The target is the nucleotide-binding protein Mmcs_0777 from Actinomycetota.

Target sequence: MADSSFDVVSKVDRQEVDNALNQAAKELSTRFDFRGTDTTIAWKGEEAIEIVSSTEERVKAAVDVFKEKLVRRDISMKAFDAGDPQPSGKTYKVNGTIKEGITSEQAKKITKIIRDEGPKGVKAQIQGDEIRVSSKKRDDLQTVISLLKQADLEVALQFVNYR

Starting nanobody, numbered sequentially along the chain: QVQLQESGGGLVQAGGSLRLSCAASGSTYSIKFMGWYRQAPGKEREQVAGIESSGSTYYADSVKGRFTISRDNDTVYLQMNSLKPEDTAVYYCAAARQPRPELPAMIDYWGQGTQVTVSS

Co-folded model of the target and the binder:
């Protein structure tokens, strides 16, 4: 009768990012190879993470420490944009960004995959930074989820709100 | 990578009880949901019970009041009381990296299953 649906979203658990940041900060403060580098990692606002160290090589290494903590907490590297180190006075800084939501360009790619490779009865509607997927057949929805899980996309996806 | 190991299945008389266990190992920080699904011969796999990392639980209507899901660290238990022959199925432990995996395709890790047989 009525179609079933679910939403395709890209959300990041901010508490888990904070936990990863705190673990990275602890390791940076105790590891021998960061001794004397005055290496720091902290939130800068709500979405940026600032990593500072004495040299380009040490700030890159610090970024790697943080990335390791994110990976261990299953936070996709697709959700963290570190950027390149920038000189700042006598230090080097990286201002990384935590990204949430599906961009218009990403949504177009996702809906194209569903249209081209998914079941024929499936509808995909872009709704802001999310995509609603609907079908008369529950099995179609499962096929789409599996298809998108296998796709090589530049955005980490979750599948929520089944109705 | 997460591995799930079930235990506790077996044969029990109607009205009896069993307790299933599922131990998760590997990269378990990523798990937001653990739960139990079951599949009887010739039927689709159905969700039985689940527990989220938040502690929130939910149950299929057919088992409410009889089954209790609980968690101790990375091990999840299903206490099954007042068992009925219709509860006979292979029970699968399931884990997902996102909450509320209402479709089986949303599950990221499955156990191999443990047989529960309830004799009348």
């Amino acid at each position: 009768m009525a179609d079933s649906s679910f939403d395709v979203v890209s959300k990041v658990d901010r508490q888990e990012v904070d936990n990863a940041l705190n673990q990275a900060a602890k390791e940076l403060s105790t590891r021998f190879d960061f001794r004397g580098t005055d290496t720091t990692i902290a939130w800068k606002g709500e979405e940026a993470i600032e990593i500072v160290s004495s040299t380009e090589e040490r700030v890159k290494a610090a970024v790697d420490v943080f990335k390791e903590k994110l990976v261990r907490r299953d936070i996709s590297m697709k959700a963290f944009d570190a950027g390149d180190p920038q000189p700042s006075g006598k230090t080097y800084k990286v201002n990384g960004t935590i990204k949430e939501g599906i961009t218009s360009e990403q949504a177009k790619k996702i809906t194209k995959i569903i249209r081209d490779e998914g079941p024929k009865g499936v509808k995909a509607q872009i709704q802001g930074d999310e995509i609603r997927v609907s079908s008369k057949k529950r099995d179609d929805l499962q096929t789409v989820i599996s298809l998108l899980k296998q796709a090589d996309l530049e955005v980490a996806l979750q599948f929520v709100n089944y109705r | 990578q997460v591995q799930l190991q079930e235990s506790g299945g077996g044969l029990v008389q109607a009205g009896g009880s069993l307790r299933l266990s599922c131990a998760a190992s590997g990269s378990t920080y990523s798990i937001k949901f653990m739960g139990w699904y079951r599949q009887a011969p010739g039927k689709e796999r159905e969700q039985v019970a689940g527990i989220e990392s938040s502690g929130s639980t939910y149950y299929a209507d057919s088992v409410k009041g009889r089954f209790t899901i609980s968690r101790d660290n990375d091990t999840v238990y299903l206490q099954m009381n007042s068992l009925k022959p219709e509860d006979t199925a292979v029970y699968y432990c399931a884990a997902a990296r996102q909450p509320r995996p209402e479709l089986p395709a949303m599950i990221d890790y499955w156990g191999q299953g443990t047989q529960v047989t309830v004799s009348s």

All structures and outcomes here come from computation, and none reflects a measured affinity.

Our calculations indicate that L103R strongly disfavors complex formation compared with the starting design. In the binder's CDR3, L103 rests against the target's R138, Q142 and Y162. The mutant cannot be placed reliably on the target, possibly because arginine brings a positive charge next to R138 where leucine offers a nonpolar surface. The starting design remains the current lead.

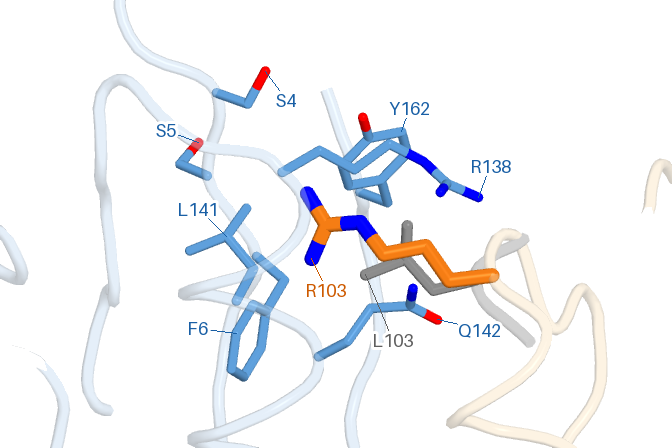
L103R laid onto the earlier design's pose near target R138, Q142 and Y162, with the old side chain gray, the new one orange and target residues blue. These views use one predicted model apiece and draw its polar contacts as dashes; a bond that most other predictions lack is treated as absent in the text.

For E102F, predicted binding improves relative to the current lead. The CDR3 glutamate lies against target Y162, whereas the phenylalanine mutant makes a backbone hydrogen bond to target R138. Binder M106 also reaches Y162, and binder Q98 trades its hydrogen bond to the target's F159 backbone for contact with V160. Since the new bond does not use the ring, the benefit may come from how the loop settles. E102F is carried forward.

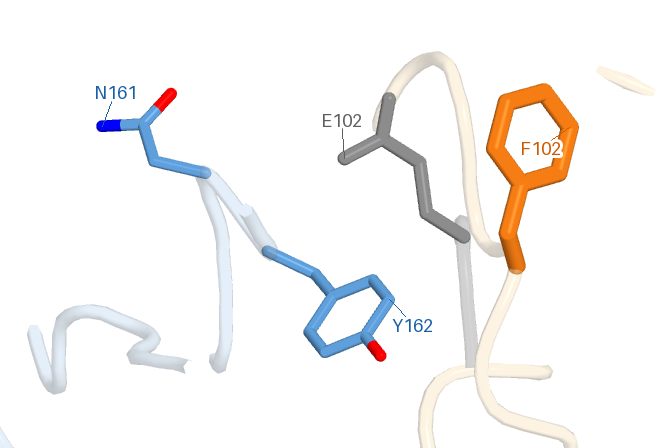
E102F beside target N161 and Y162.

With L103P, the binder likely ranks far below the current lead. The leucine's contacts with target R138, Q142 and Y162 give way to a model with no dependable binding position. Proline is nonpolar, but it is short and restricts the backbone, so it probably cannot fill the same space. L103 stays.

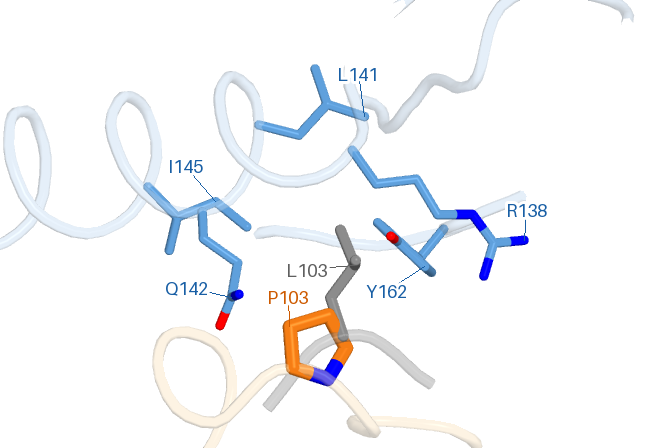
L103P with target R138, L141, Q142, I145 and Y162.

After L103I, the binder is expected to hold the target more loosely than the current lead does. Isoleucine still meets target Q142 and Y162, but touches L141 in place of R138. The two side chains are equally large and similarly hydrophobic, differing in where they branch, which suggests that shape matters here as well. The substitution is dropped.

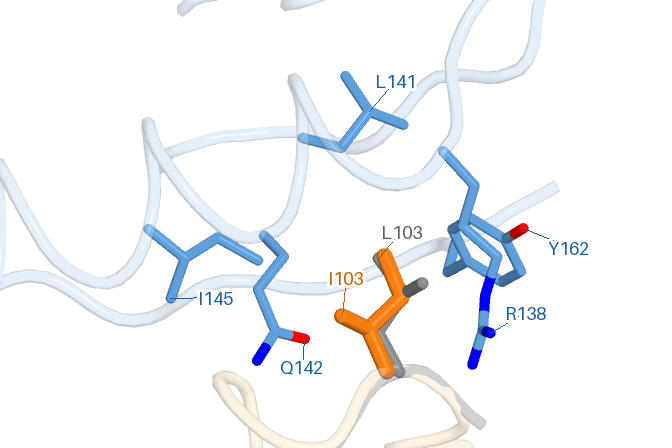
L103I among target R138, L141, Q142, I145 and Y162.

What I107D does to predicted binding is reduce it sharply. I107, in CDR3, hydrogen-bonds through its backbone to target K149, and the mutant yields no trustworthy complex. Aspartate could in principle make the same bond, so that contact does not explain the result. The isoleucine may help support the loop's shape, and it is retained.

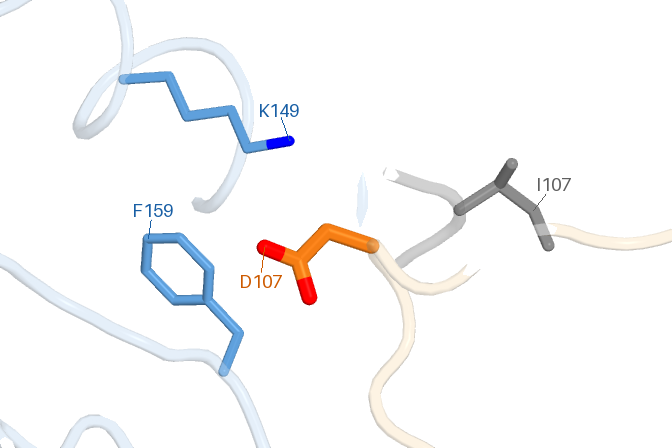
I107D near target K149 and F159.

Against the target, A105L makes for a worse binder in the predictions. A105 of CDR3 sits against Q142 and I145 on a target helix, with backbone hydrogen bonds to Q142 and K149. Leucine preserves all this and extends to target S146, but binder I107 loses its bond to K149. The extra bulk may nudge the loop out of place, and new contacts from binder Q1 and F102 do not make up the difference. The lead keeps alanine.

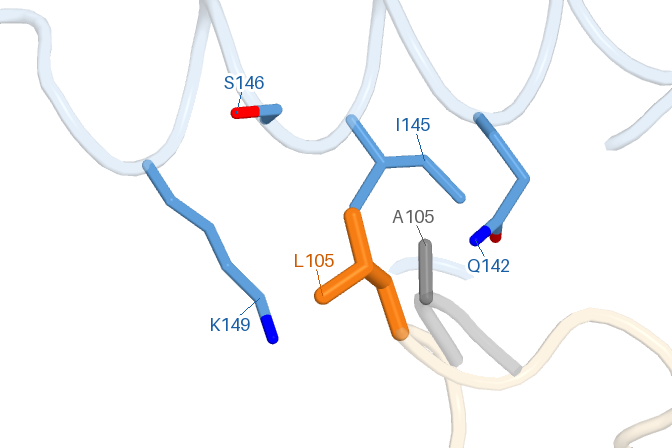
A105L facing target Q142, I145, S146 and K149.

The calculations indicate that S27V favors complex formation. In CDR1, S27 hydrogen-bonds to the backbone of target R72 and touches D74. Valine gives up the bond but lies along R72, R73 and D74, while binder F102 gains contact with target Y162. Even charged residues have nonpolar stretches, and covering these may be worth more than an exposed hydrogen bond. S27V joins E102F in the current lead.

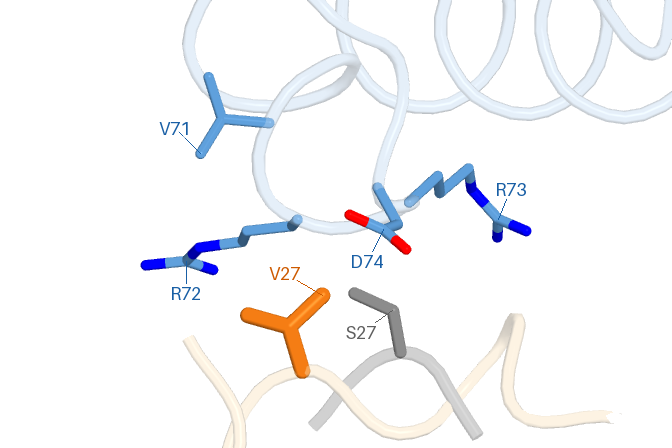
S27V alongside target V71, R72, R73 and D74.

For R97K, modelled binding is essentially unchanged. R97, in CDR3, forms a salt bridge with target D74. Lysine maintains the bridge and also rests against that residue, so either long, positive side chain seems to serve. With no clear gain, the lead keeps R97.

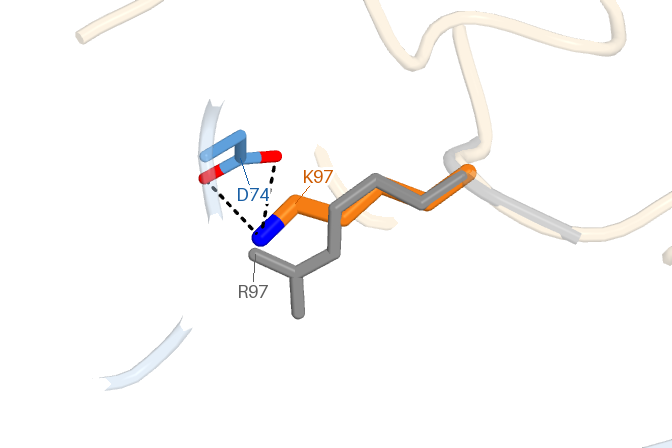
R97K opposite target D74.

With Y109H, the binder likely ranks below the current lead. Y109 of CDR3 only grazes target D74, and histidine makes no lasting contact with the target. CDR1 adjusts too: binder T28 gains hydrogen bonds to target R72 and R73, and binder Y29 moves from R73 to D74. So marginal a lost contact hardly explains the result, and the tyrosine may instead help position the loops. It is kept.

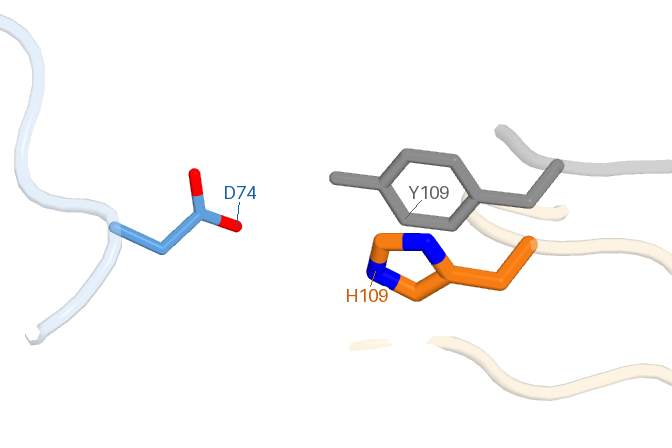
Y109H near target D74.

After P104I, the binder is predicted to grip the target more tightly than the current lead does. The CDR3 proline leans on target Q142, while isoleucine forms a backbone hydrogen bond with it. Binder L103 now also reaches target I145, and binder M106 reaches target F6. Replacing proline frees a backbone NH and relaxes the chain, which plausibly lets these hydrophobic neighbors seat more fully. The current lead becomes S27V+E102F+P104I.

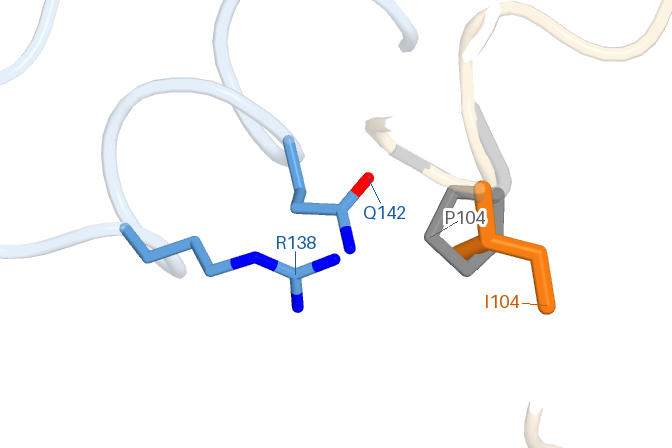
P104I next to target R138 and Q142.

The predicted effect of L103R on this updated lead is a large loss of binding. L103 is now surrounded by target R138, L141, Q142, I145 and Y162, and arginine again leaves the binder without a credible placement. A charged group seems no better suited to this largely nonpolar site than before. Leucine remains.

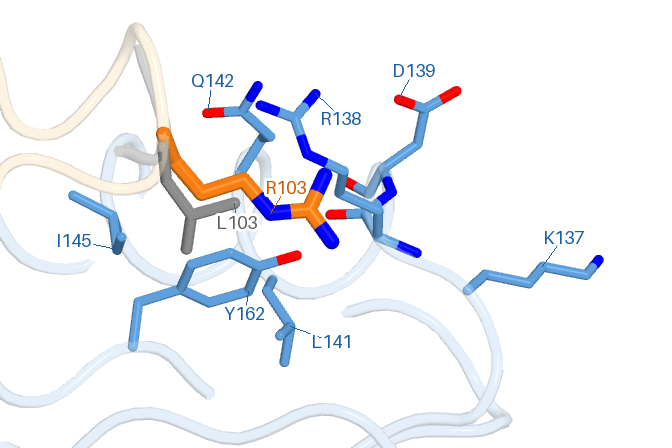
L103R laid onto the earlier design's pose, with target R138, L141, Q142, I145 and Y162 among the residues drawn.

D108E makes for a much worse binder in the model. D108 of CDR3 forms a salt bridge with target K149, but glutamate finds no stable partner on the target. Binder S30 also lets go of target D74, and binder M106 of target F6. The charge is the same, so the additional methylene probably puts the carboxylate in the wrong place for the bridge. D108 is retained.

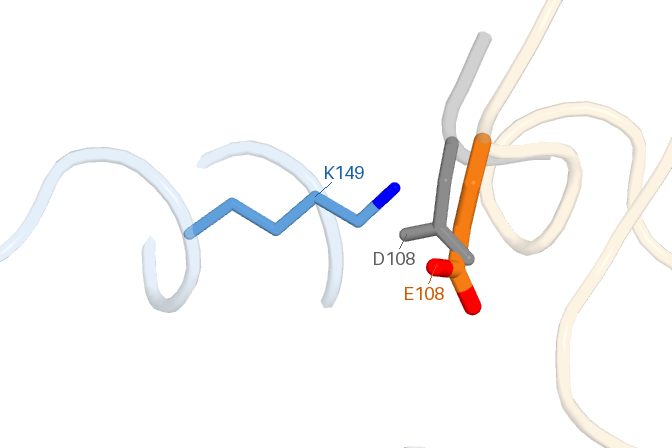
D108E near target K149.

Our calculations show A105Q strongly disfavoring complex formation. Glutamine keeps the alanine's contacts with target Q142, I145 and K149 and adds a hydrogen bond to S146. Contacts are reshuffled elsewhere, with binder V27 leaving target D74, Y29 leaving target R73, and S30 switching its hydrogen bond from D74 to R72. As with leucine, reaching S146 does not pay, which suggests there is little room between this position and the helix. The lead is unchanged.

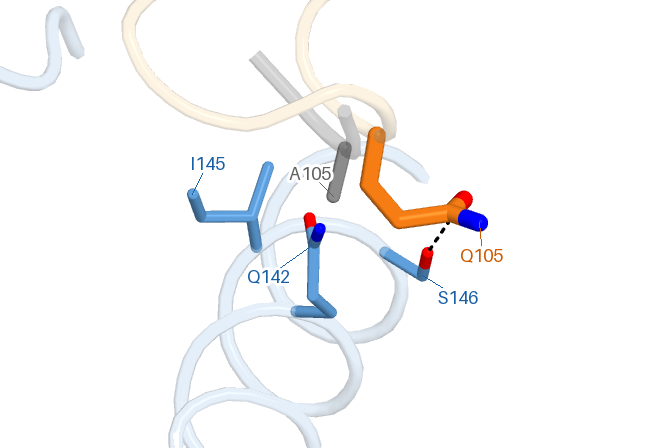
A105Q facing target Q142, I145 and S146.

For Y29D, computed binding deteriorates. The CDR1 tyrosine lies across target R72 and R73 and hydrogen-bonds to the R73 backbone. Aspartate forms a salt bridge with R73, but also comes close to the target's negatively charged E16, and binder V27 and S30 lose touch with target D74. Repulsion and the loss of the ring's broad surface probably outweigh the new bridge. Y29 stays.

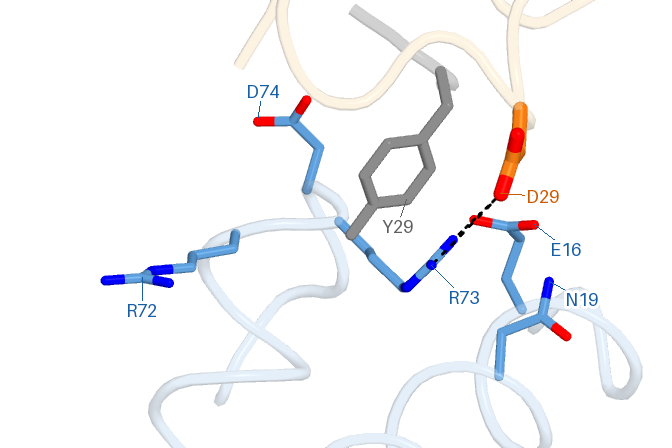
Y29D with target E16, N19, R72, R73 and D74.

With R97Y, the binder likely ranks far below the current lead. The salt bridge from R97 to target D74 disappears, and tyrosine makes no persistent contact in its place. The whole binder shifts, and its K32 pairs with D74 instead. Given that lysine is tolerated at 97, a positive charge here appears to help fix the binder's orientation. The substitution is not kept.

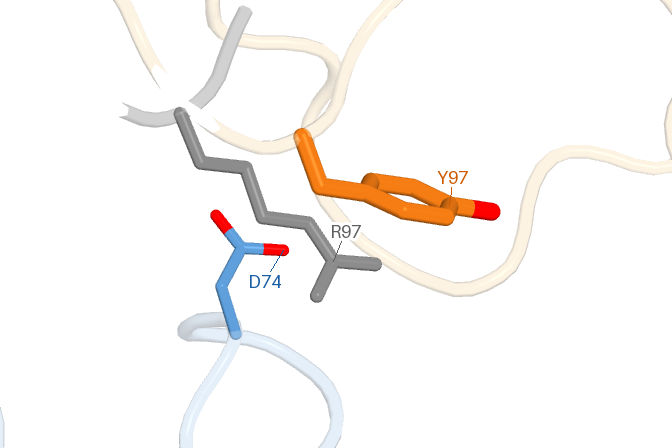
R97Y near target D74.

After L103H, the binder is expected to hold on far more loosely than the current lead does. Leucine fits among target R138, L141, Q142, I145 and Y162, whereas the histidine mutant settles into no convincing complex. A flat, polar ring presumably matches neither the shape nor the chemistry of this site. L103 is retained.

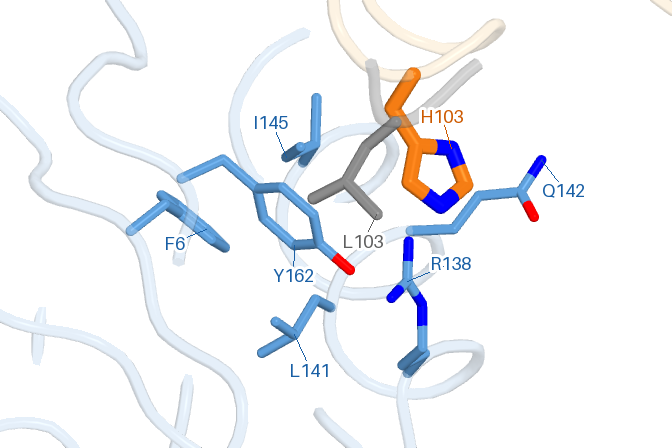
L103H among target F6, R138, L141, Q142, I145 and Y162.

What S30I does to predicted binding is essentially nothing. S30, in CDR1, touches and hydrogen-bonds to target D74, while the isoleucine mutant makes a backbone-to-backbone bond with target R72. Binder V27 leaves D74, binder Y29 moves from R73 to D74, and binder K32 bonds to the R73 backbone. These exchanges apparently balance, so similar CDR1 losses in earlier mutants probably do not explain those outcomes alone. The lead keeps serine.

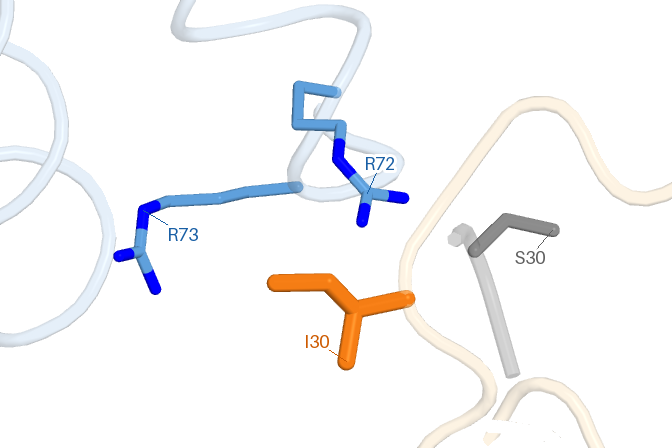
S30I near target R72 and R73, with the old binder laid onto the new pose.

The best design overall is S27V+E102F+P104I. It is predicted to bind far better than the starting nanobody, with moderate confidence in the modelled interface.

Final sequence: QVQLQESGGGLVQAGGSLRLSCAASGVTYSIKFMGWYRQAPGKEREQVAGIESSGSTYYADSVKGRFTISRDNDTVYLQMNSLKPEDTAVYYCAAARQPRPFLIAMIDYWGQGTQVTVSS

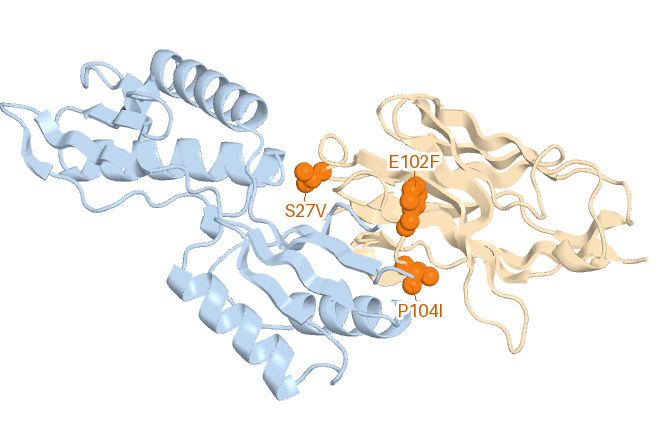
The whole final complex, with the target pale blue, the binder pale orange and the side chains that differ from the start as orange spheres.

The predictions favor a binder whose CDR3 lays hydrophobic side chains against the target's R138–K149 helix and the nearby strands. Binder position 103 is especially demanding: leucine fits, isoleucine is worse, and arginine, histidine and proline are strongly disfavored. M106 covers target F6, I145, F159, V160 and Y162, although no mutant tests it. Backbone hydrogen bonds from binder 102, 104, 105 and 107 run along the helix. Here the models prefer phenylalanine to glutamate at 102, isoleucine to proline at 104, a small alanine at 105, and isoleucine to aspartate at 107.

Salt bridges flank this core. Target K149 calls for aspartate at binder 108, and target D74 for arginine or lysine at binder 97. Over target R72–D74, the predictions favor valine at binder 27 and tyrosine at 29, accept serine or isoleucine at 30, and prefer tyrosine to histidine at 109. They argue against adding bulk at 105, lengthening the acid at 108, removing the charge at 97 or placing a negative charge near target E16, even when the substitution brings a new contact.